Biochemist: The target is gamma-glutamylcyclotransferase 2-3 from Arabidopsis thaliana: MAMWVFGYGSLIWKTGFPFDESLPGFIKGYRRVFHQGSTDHRGTPDFPGRTVTLEAAHEEVCCGVAYKITKEEDKRDALLHLEVREKQYDQKEYLDFFTDSNASEPAVAGVMVYIASPDKKSNNNYLGPAPLEDIAKQIVKAKGPSGPNRDYLFNLEEALAQLGFKDKHVTDLANQVRHILSESEELDIDATAATANNV

The starting design is an 83-residue minibinder: QHSKEEPIVKHKELFSQMNADEELKKEFEELIAEVKKVDNKEARKKFAEFLLDQLLNNKNEENKKKFRLMGKFLLEDDDDYVN

The predicted pose of the binder on its target:
Amino acid sequence: MAMWVFGYGSLIWKTGFPFDESLPGFIKGYRRVFHQGSTDHRGTPDFPGRTVTLEAAHEEVCCGVAYKITKEEDKRDALLHLEVREKQYDQKEYLDFFTDSNASEPAVAGVMVYIASPDKKSNNNYLGPAPLEDIAKQIVKAKGPSGPNRDYLFNLEEALAQLGFKDKHVTDLANQVRHILSESEELDIDATAATANNV
Amino acid sequence: QHSKEEPIVKHKELFSQMNADEELKKEFEELIAEVKKVDNKEARKKFAEFLLDQLLNNKNEENKKKFRLMGKFLLEDDDDYVN
């Protein structure tokens, strides 16, 4: 029996395990949000980054990619990889996956989804909601073993765009991060010009 | 350039650092005996099977931290490790 894994974050552009096929689509009743703190990939314990998790959202959908794995060795390898990689994502759910918004039946029943619990009591790394600008400032600053947190956001934006998916939260955050970075570049240019004028 | 470490030696070092009960020690000793009888590909498969079972079923969170570290080292030998 095939195992299906749903990617809604970094799994969309970097799986790290072999799979037989991939299928763009969506799950229902969830939205993608930058509410999970990352202390081991995109930030540090002293300054967490923000990565995505899912939260219940009536009548919303979350677009991503389902990966099919049929070989037993590949299933084992994928599960080991995911248990190591997603150690801060404490829930595993099995959800219906759709490729057609008009379909009454899922294209795949029971795609496996890693979710970080959306409450601090169950999940010490849950940061929760914050103003968009504050999330963006955190993403600009945070970095971890996997690189800068902003690279995570930009890779997600690009991966969703290549699949033809739109996500307002991702787009708004990416635009705000670009705005902050452009302001920092403008300040650096002004400081360089001021130094040159003084010399 | 770093030399690739023998998986048996590395996993034994990490296992020695955990607070394992006698049943777990016996399971690990049996794993080591089995991996010595097979080629490198089959040995890696046996390590992966053991680690996955422990990560899914072991209730000791401190030991699971060591099993995750063992998993990380095993994956680094064969894969572009995703962070």
């Amino acid at each position: 029996m095939a195992m299906w894994v749903f990617g809604y974050g970094s799994l969309i552009w970097k799986t790290g395990f072999p799979f037989d096929e991939s299928l763009p689509g969506f799950i229902k009743g969830y939205r993608r949000v930058f509410h999970q703190g990352s202390t081991d990939h995109r930030g540090t314990p002293d300054f967490p980054g923000r990565t995505v998790t899912l939260e219940a959202a009536h009548e919303e959908v979350c677009c991503g990619v389902a990966y099919k794995i049929t070989k037993e060795e590949d299933k084992r390898d994928a599960l080991l990889h995911l248990e190591v990689r997603e150690k801060q994502y404490d829930q595993k759910e099995y959800l219906d996956f759709f490729t057609d918004s008009n379909a009454s039946e899922p294209a795949v029943a029971g795609v496996m989804v890693y979710i970080a619990s959306p409450d601090k009591k169950s999940n010490n790394n849950y940061l929760g909601p914050a103003p968009l600008e504050d999330i963006a400032k955190q993403i600009v600053k945070a970095k971890g073993p996997s690189g800068p947190n902003r690279d995570y956001l930009f890779n997600l934006e690009e991966a969703l765009a290549q699949l033809g998916f739109k996500d307002k939260h991702v787009t708004d955050l990416a635009n705000q991060v670009r705005h902050i970075l452009s302001e920092s570049e403008e300040l650096d240019i002004d400081a360089t010009a001021a130094t040159a004028n003084n010399v | 350039q770093h030399s690739k470490e023998e998986p048996i030696v590395k996993h034994k070092e990490l296992f020695s650092q955990m607070n394992a009960d006698e049943e777990l020690k016996k399971e690990f000793e049996e794993l080591i005996a089995e991996v010595k009888k097979v080629d490198n590909k089959e040995a890696r498969k046996k390590f992966a099977e053991f680690l996955l079972d422990q990560l899914l079923n072991n209730k000791n969170e401190e030991n699971k931290k060591k099993f995750r570290l063992m998993g990380k080292f095993l994956l680094e030998d064969d894969d572009d490790y995703v962070n």

Where do they meet?

Structural biologist: Around target residues R76 to K87, a largely helical stretch. On binder helix 3, E49 forms a salt bridge with target R76, L52 rests against target R76 and L79, and K45 lies near that arginine's like charge. On helix 4, R68 meets target K87, and L75 meets target H81 and V84. Every structure and binding verdict here comes from computation, not measurement.

Biochemist: What does E49→D do to the binder?

Structural biologist: It is predicted to boost binding and becomes the incumbent, our best design so far. The shorter acid keeps the salt bridge to target R76 but stops packing against it. Binder K45 leaves R76 to pair with target E73, which may relieve repulsion in this setting.

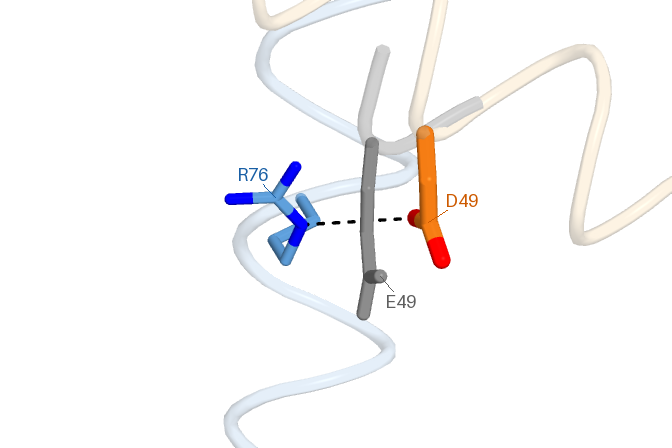
E49→D beside target R76, with the old side chain gray, the new one orange and the target blue. Throughout, dashed lines are the polar contacts of just the one model drawn; the text goes by what most predictions agree on, which may be fewer bonds.

Biochemist: And Y81→E, in the binder's tail?

Structural biologist: Predicted binding hardly changes, so the incumbent stays. The pose shifts, and ring packing on target R85 gives way to a backbone hydrogen bond with target K14, perhaps an even trade.

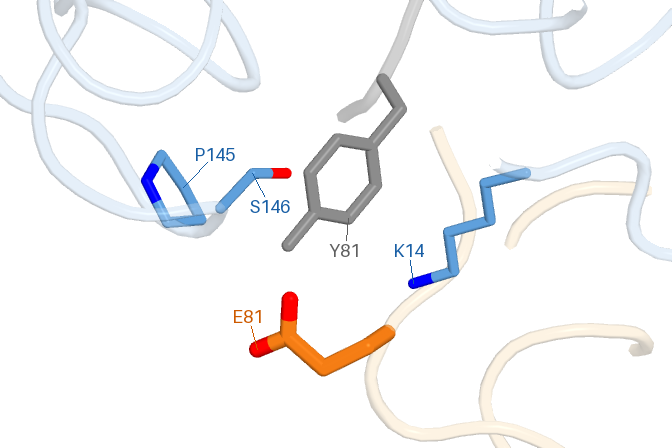
Y81→E with target K14, P145 and S146, the old binder overlaid on the new pose.

Biochemist: What about D49→Q/D80→Q/V82→Q/N83→M?

Structural biologist: That variant is a slightly poorer predicted binder. Neutral Q49 touches target R76 without a salt bridge. In a shifted pose, the tail loses its packing on target T51 and Y152 and its hydrogen bond to target Y89. No single substitution can be blamed.

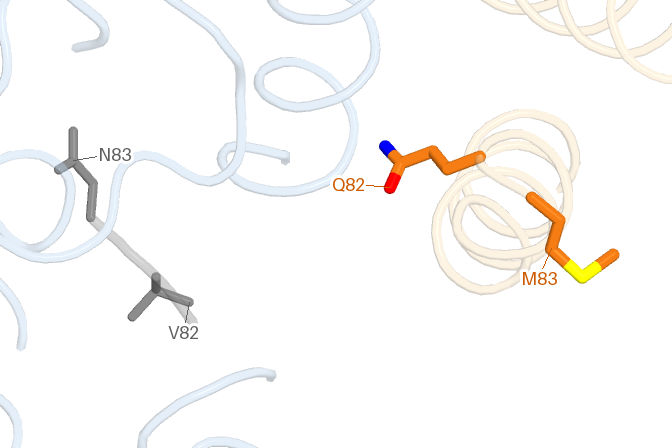
N83→M and V82→Q, the old binder overlaid on the new pose.

Biochemist: How does D77→I fare?

Structural biologist: It is computed to be neutral and is not kept. The aspartate only grazes target K14 and H81, whereas isoleucine nestles against target H81 and V84. Binder L75 moves from target V84 to L80, so the packing may be partly just redistributed.

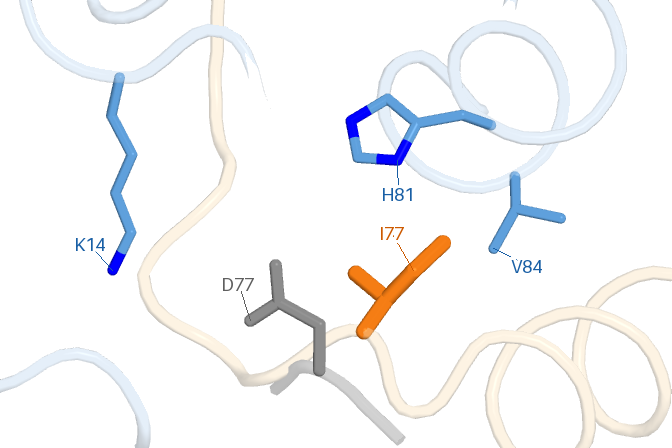
D77→I with target K14, H81 and V84.

Biochemist: And L52→F/L75→W/D80→S/N83→I?

Structural biologist: This is predicted to diminish binding sharply. In the incumbent, the leucines cover target R76, L79, L80 and V84, and N83 bonds to target Y89. The variant cannot be placed reliably. Bulky rings might crowd the helical interface, but the tail substitutions could also contribute.

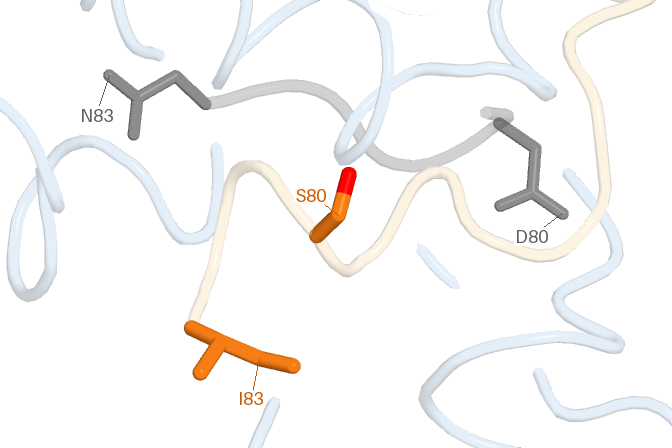
N83→I and D80→S, the old binder overlaid on the new pose.

Biochemist: What happens with P7→T, in helix 1?

Structural biologist: It is computed to be favorable and joins the incumbent. Neither residue makes lasting contact with the target, so the interface offers no explanation. Replacing proline may steady the helix by restoring a backbone hydrogen-bond donor.

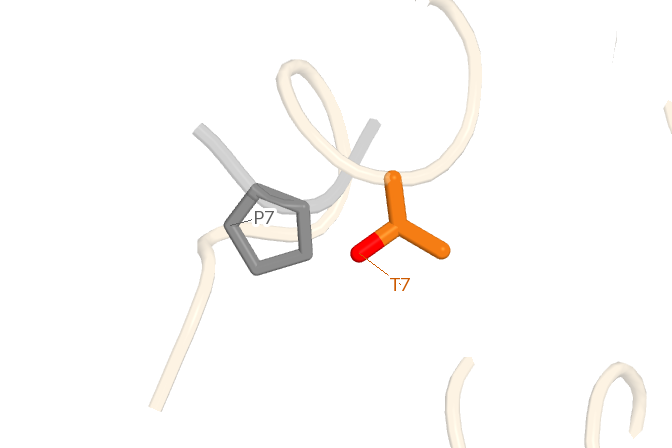
The binder's P7→T substitution.

Biochemist: And E27→K/K66→I/D77→I/Y81→E?

Structural biologist: Predicted binding stays level, and the incumbent stands. I77 settles on target H81 and V84, while position 81 exchanges packing on target P145 for salt bridges to target K14 and R85. Positions 27 and 66 stay off the interface. Renewed repulsion between binder K45 and target R76 may offset the gains.

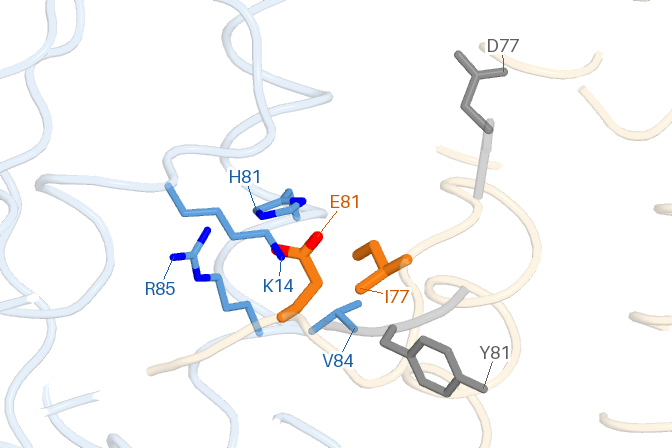
Y81→E and D77→I in overlay, with target K14, H81, V84 and R85.

Biochemist: What about L55→F, in helix 3?

Structural biologist: It gives a far poorer predicted binder. Leucine lies against target E83, but with phenylalanine no trustworthy arrangement emerges. The space may be too tight for a rigid ring.

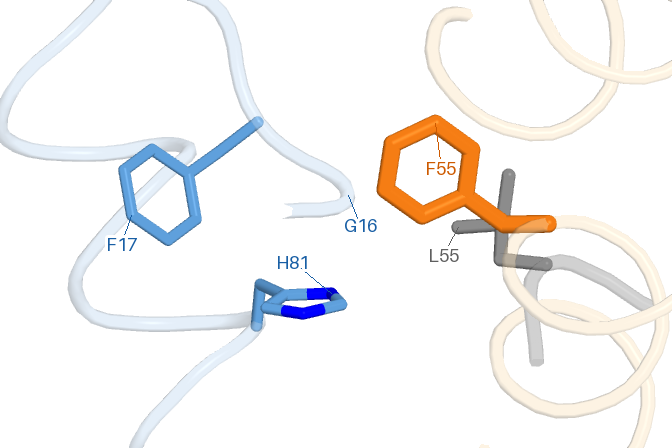
L55→F in overlay, with target G16, F17 and H81.

Biochemist: And N40→E/D49→E/D77→I/Y81→E?

Structural biologist: Together they are predicted to boost binding, and all pass into the incumbent. The longer E49 adds packing to its salt bridge with target R76. Position 77, previously free, covers target H81 and V84, and position 81 moves from target P145 to K14. E40 has no stable partner. This variant alone cannot apportion the credit.

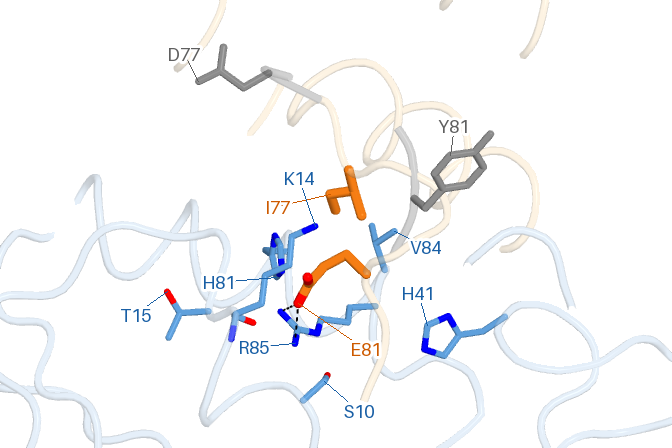
Y81→E and D77→I in overlay, with target K14, H41, H81, V84 and R85.

Biochemist: What does L75→F do?

Structural biologist: It is computed to be strongly unfavorable. Leucine in helix 4 sits against target L80 and H81, while phenylalanine leaves H81 for target D77. Binder N83 also loses target Y89. The ring probably fits this surface badly, despite new hydrogen bonds along the tail.

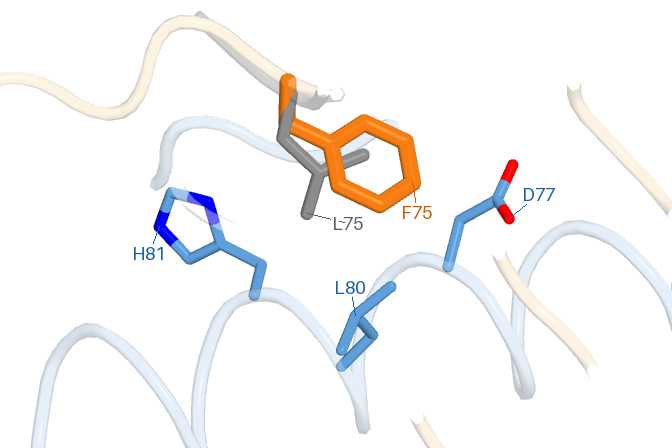
L75→F with target D77, L80 and H81.

Biochemist: And V82→Q alone?

Structural biologist: It is an equivalent predicted binder, so valine stays. Both residues lean on target H41 and bond through the backbone to target S10. Glutamine also reaches target R85 but loses the backbone bond to H41.

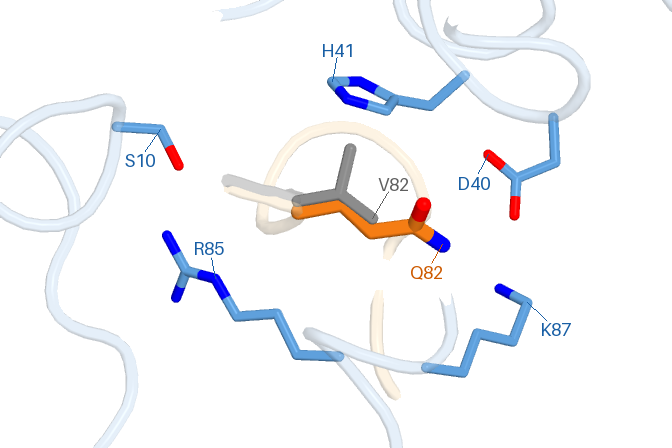
V82→Q with target S10, H41 and R85.

Biochemist: How about H11→F/K66→I/D79→G/E81→Y?

Structural biologist: The set is predicted to diminish binding. D79 has backbone bonds to target H41 and S146, whereas glycine merely brushes target V84, R85 and K87. Y81 finds target D40 and H41, but the pose shifts and binder L55 and L56 leave target E83. Positions 11 and 66 remain uninvolved. Glycine may loosen the tail, though its effect is not isolated.

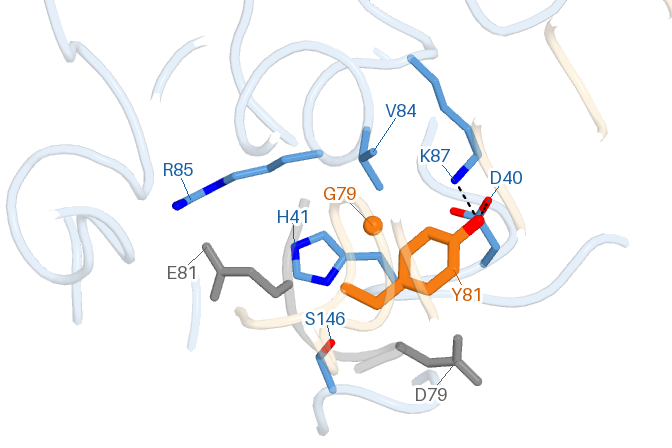
E81→Y and D79→G in overlay, with target D40, H41, K87 and S146.

Biochemist: And D80→Y?

Structural biologist: It is computed to make little difference and is dropped. Aspartate skims target K14 and S146, while tyrosine lies against target P145 and S146. It gains a backbone bond to S146 as binder D79 loses one, so the changes may cancel.

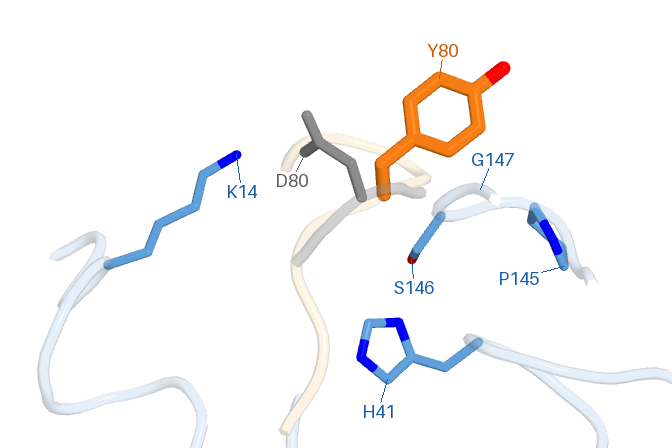
D80→Y with target K14, P145 and S146.

Biochemist: What about L55→N?

Structural biologist: That makes a poorer predicted binder. Leucine's packing on target E83 dwindles to a glancing touch, and binder E49 loses its salt bridge to target R76. A small polar amide presumably cannot replace that hydrocarbon surface.

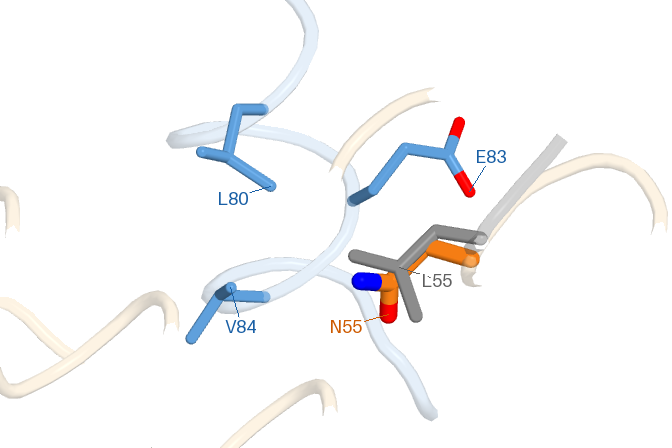
L55→N with target L80, E83 and V84.

Biochemist: And R68→I, in helix 4?

Structural biologist: It is computed to be unfavorable. Both side chains meet target V84 and K87, so the local contacts do not explain it. The tail's loss of packing on target K14 and Y89 may contribute.

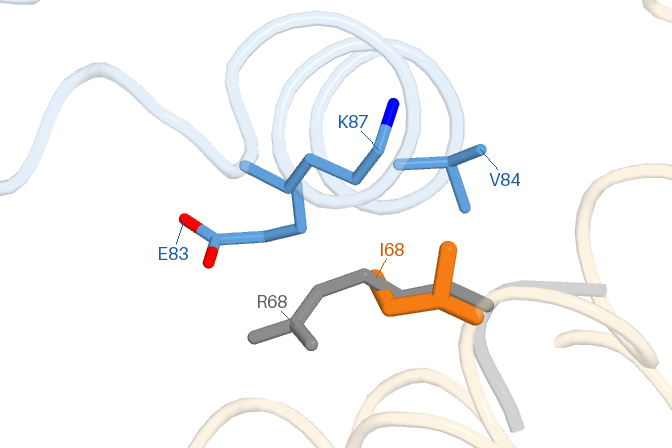
R68→I with target E83, V84 and K87.

Biochemist: What does E81→Y do by itself?

Structural biologist: Predicted binding is about the same, and E81 remains. Tyrosine keeps the contact with target K14 and spreads onto target G16, H81 and R85, while binder E49 loses its salt bridge. A wider footprint need not improve a design.

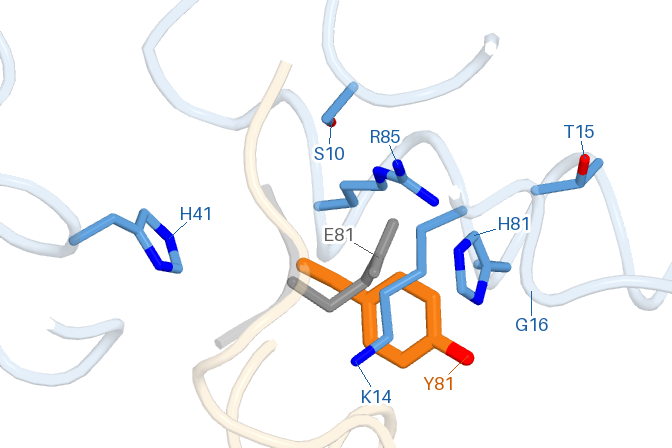
E81→Y with target K14, G16, H81 and R85.

Biochemist: And E49→D in the present incumbent?

Structural biologist: Here it is predicted to diminish binding, reversing its earlier effect. Either acid packs and pairs with target R76, although with aspartate binder K45 stops packing there and the tail rearranges. The preferred length apparently depends on the surrounding sequence.

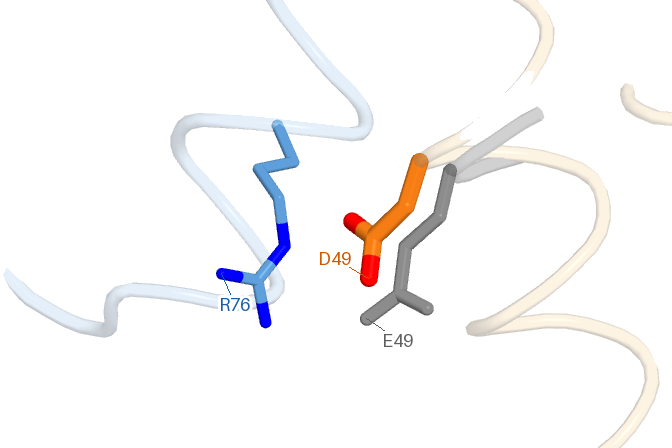
E49→D with target R76.

Biochemist: What about I77→E?

Structural biologist: The result is a poorer predicted binder. Glutamate gives up isoleucine's hold on target H81 and V84, the pose shifts, and tail contacts with target K14 and S146 disappear. A nonpolar side chain seems to anchor the tail in this design.

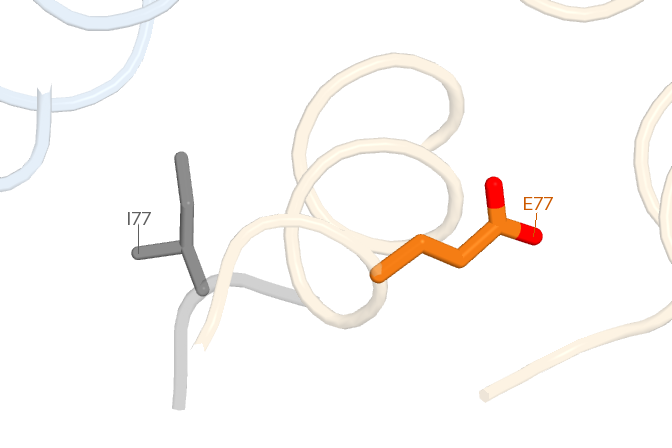
I77→E, the old binder overlaid on the new pose.

Biochemist: And D79→Y?

Structural biologist: It is computed to be neutral, leaving the incumbent in place. The backbone bonds to target H41 and S146 persist, as does packing on target P145, and tyrosine adds packing on H41. The backbone may matter more here than the side chain.

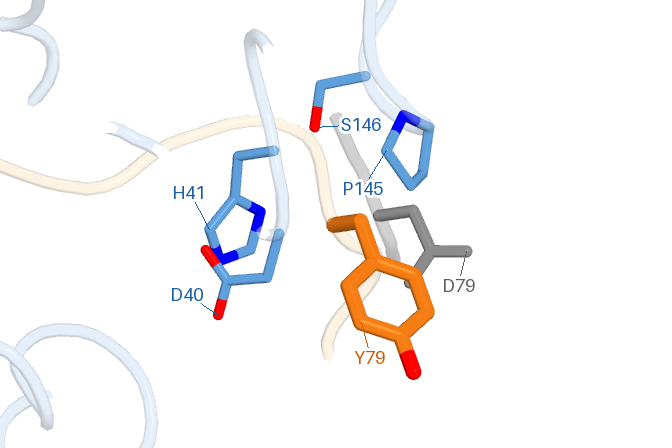
D79→Y with target H41, P145 and S146.

Biochemist: Which design is best overall?

Structural biologist: The incumbent carrying P7→T/N40→E/D77→I/Y81→E, a far better predicted binder than the start, with a confidently modelled interface: QHSKEETIVKHKELFSQMNADEELKKEFEELIAEVKKVDEKEARKKFAEFLLDQLLNNKNEENKKKFRLMGKFLLEIDDDEVN

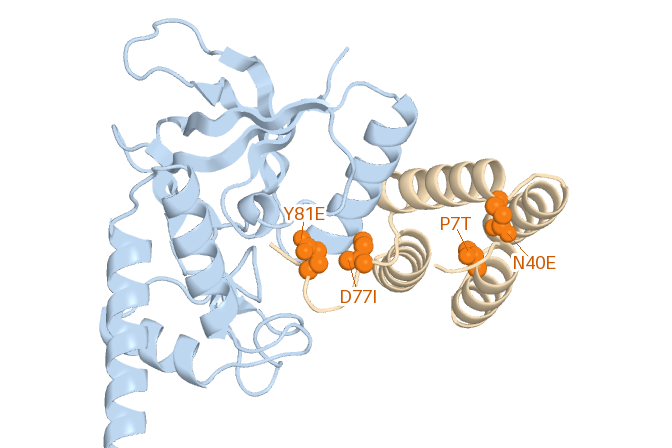
The final complex, with the target pale blue, the binder pale orange and side chains that differ from the start as orange spheres.

Biochemist: So what does this target want from a binder?

Structural biologist: The predictions favor aliphatic side chains along target L79 to V84, supplied by binder L51, L52, L55, L56, L75 and I77, although isoleucine's value depends on context. They favor an acid at binder position 49 facing target R76, glutamate in the final setting, and arginine over isoleucine at 68. Away from the interface, threonine is preferred to proline at 7.

The binder's tail reaches target S10, H41, S146 and Y152 largely through backbone hydrogen bonds, and positions 79 to 82 tolerate the single substitutions tried. In the binder, the predictions argue against phenylalanine at 55 or 75, asparagine at 55 and glutamate at 77.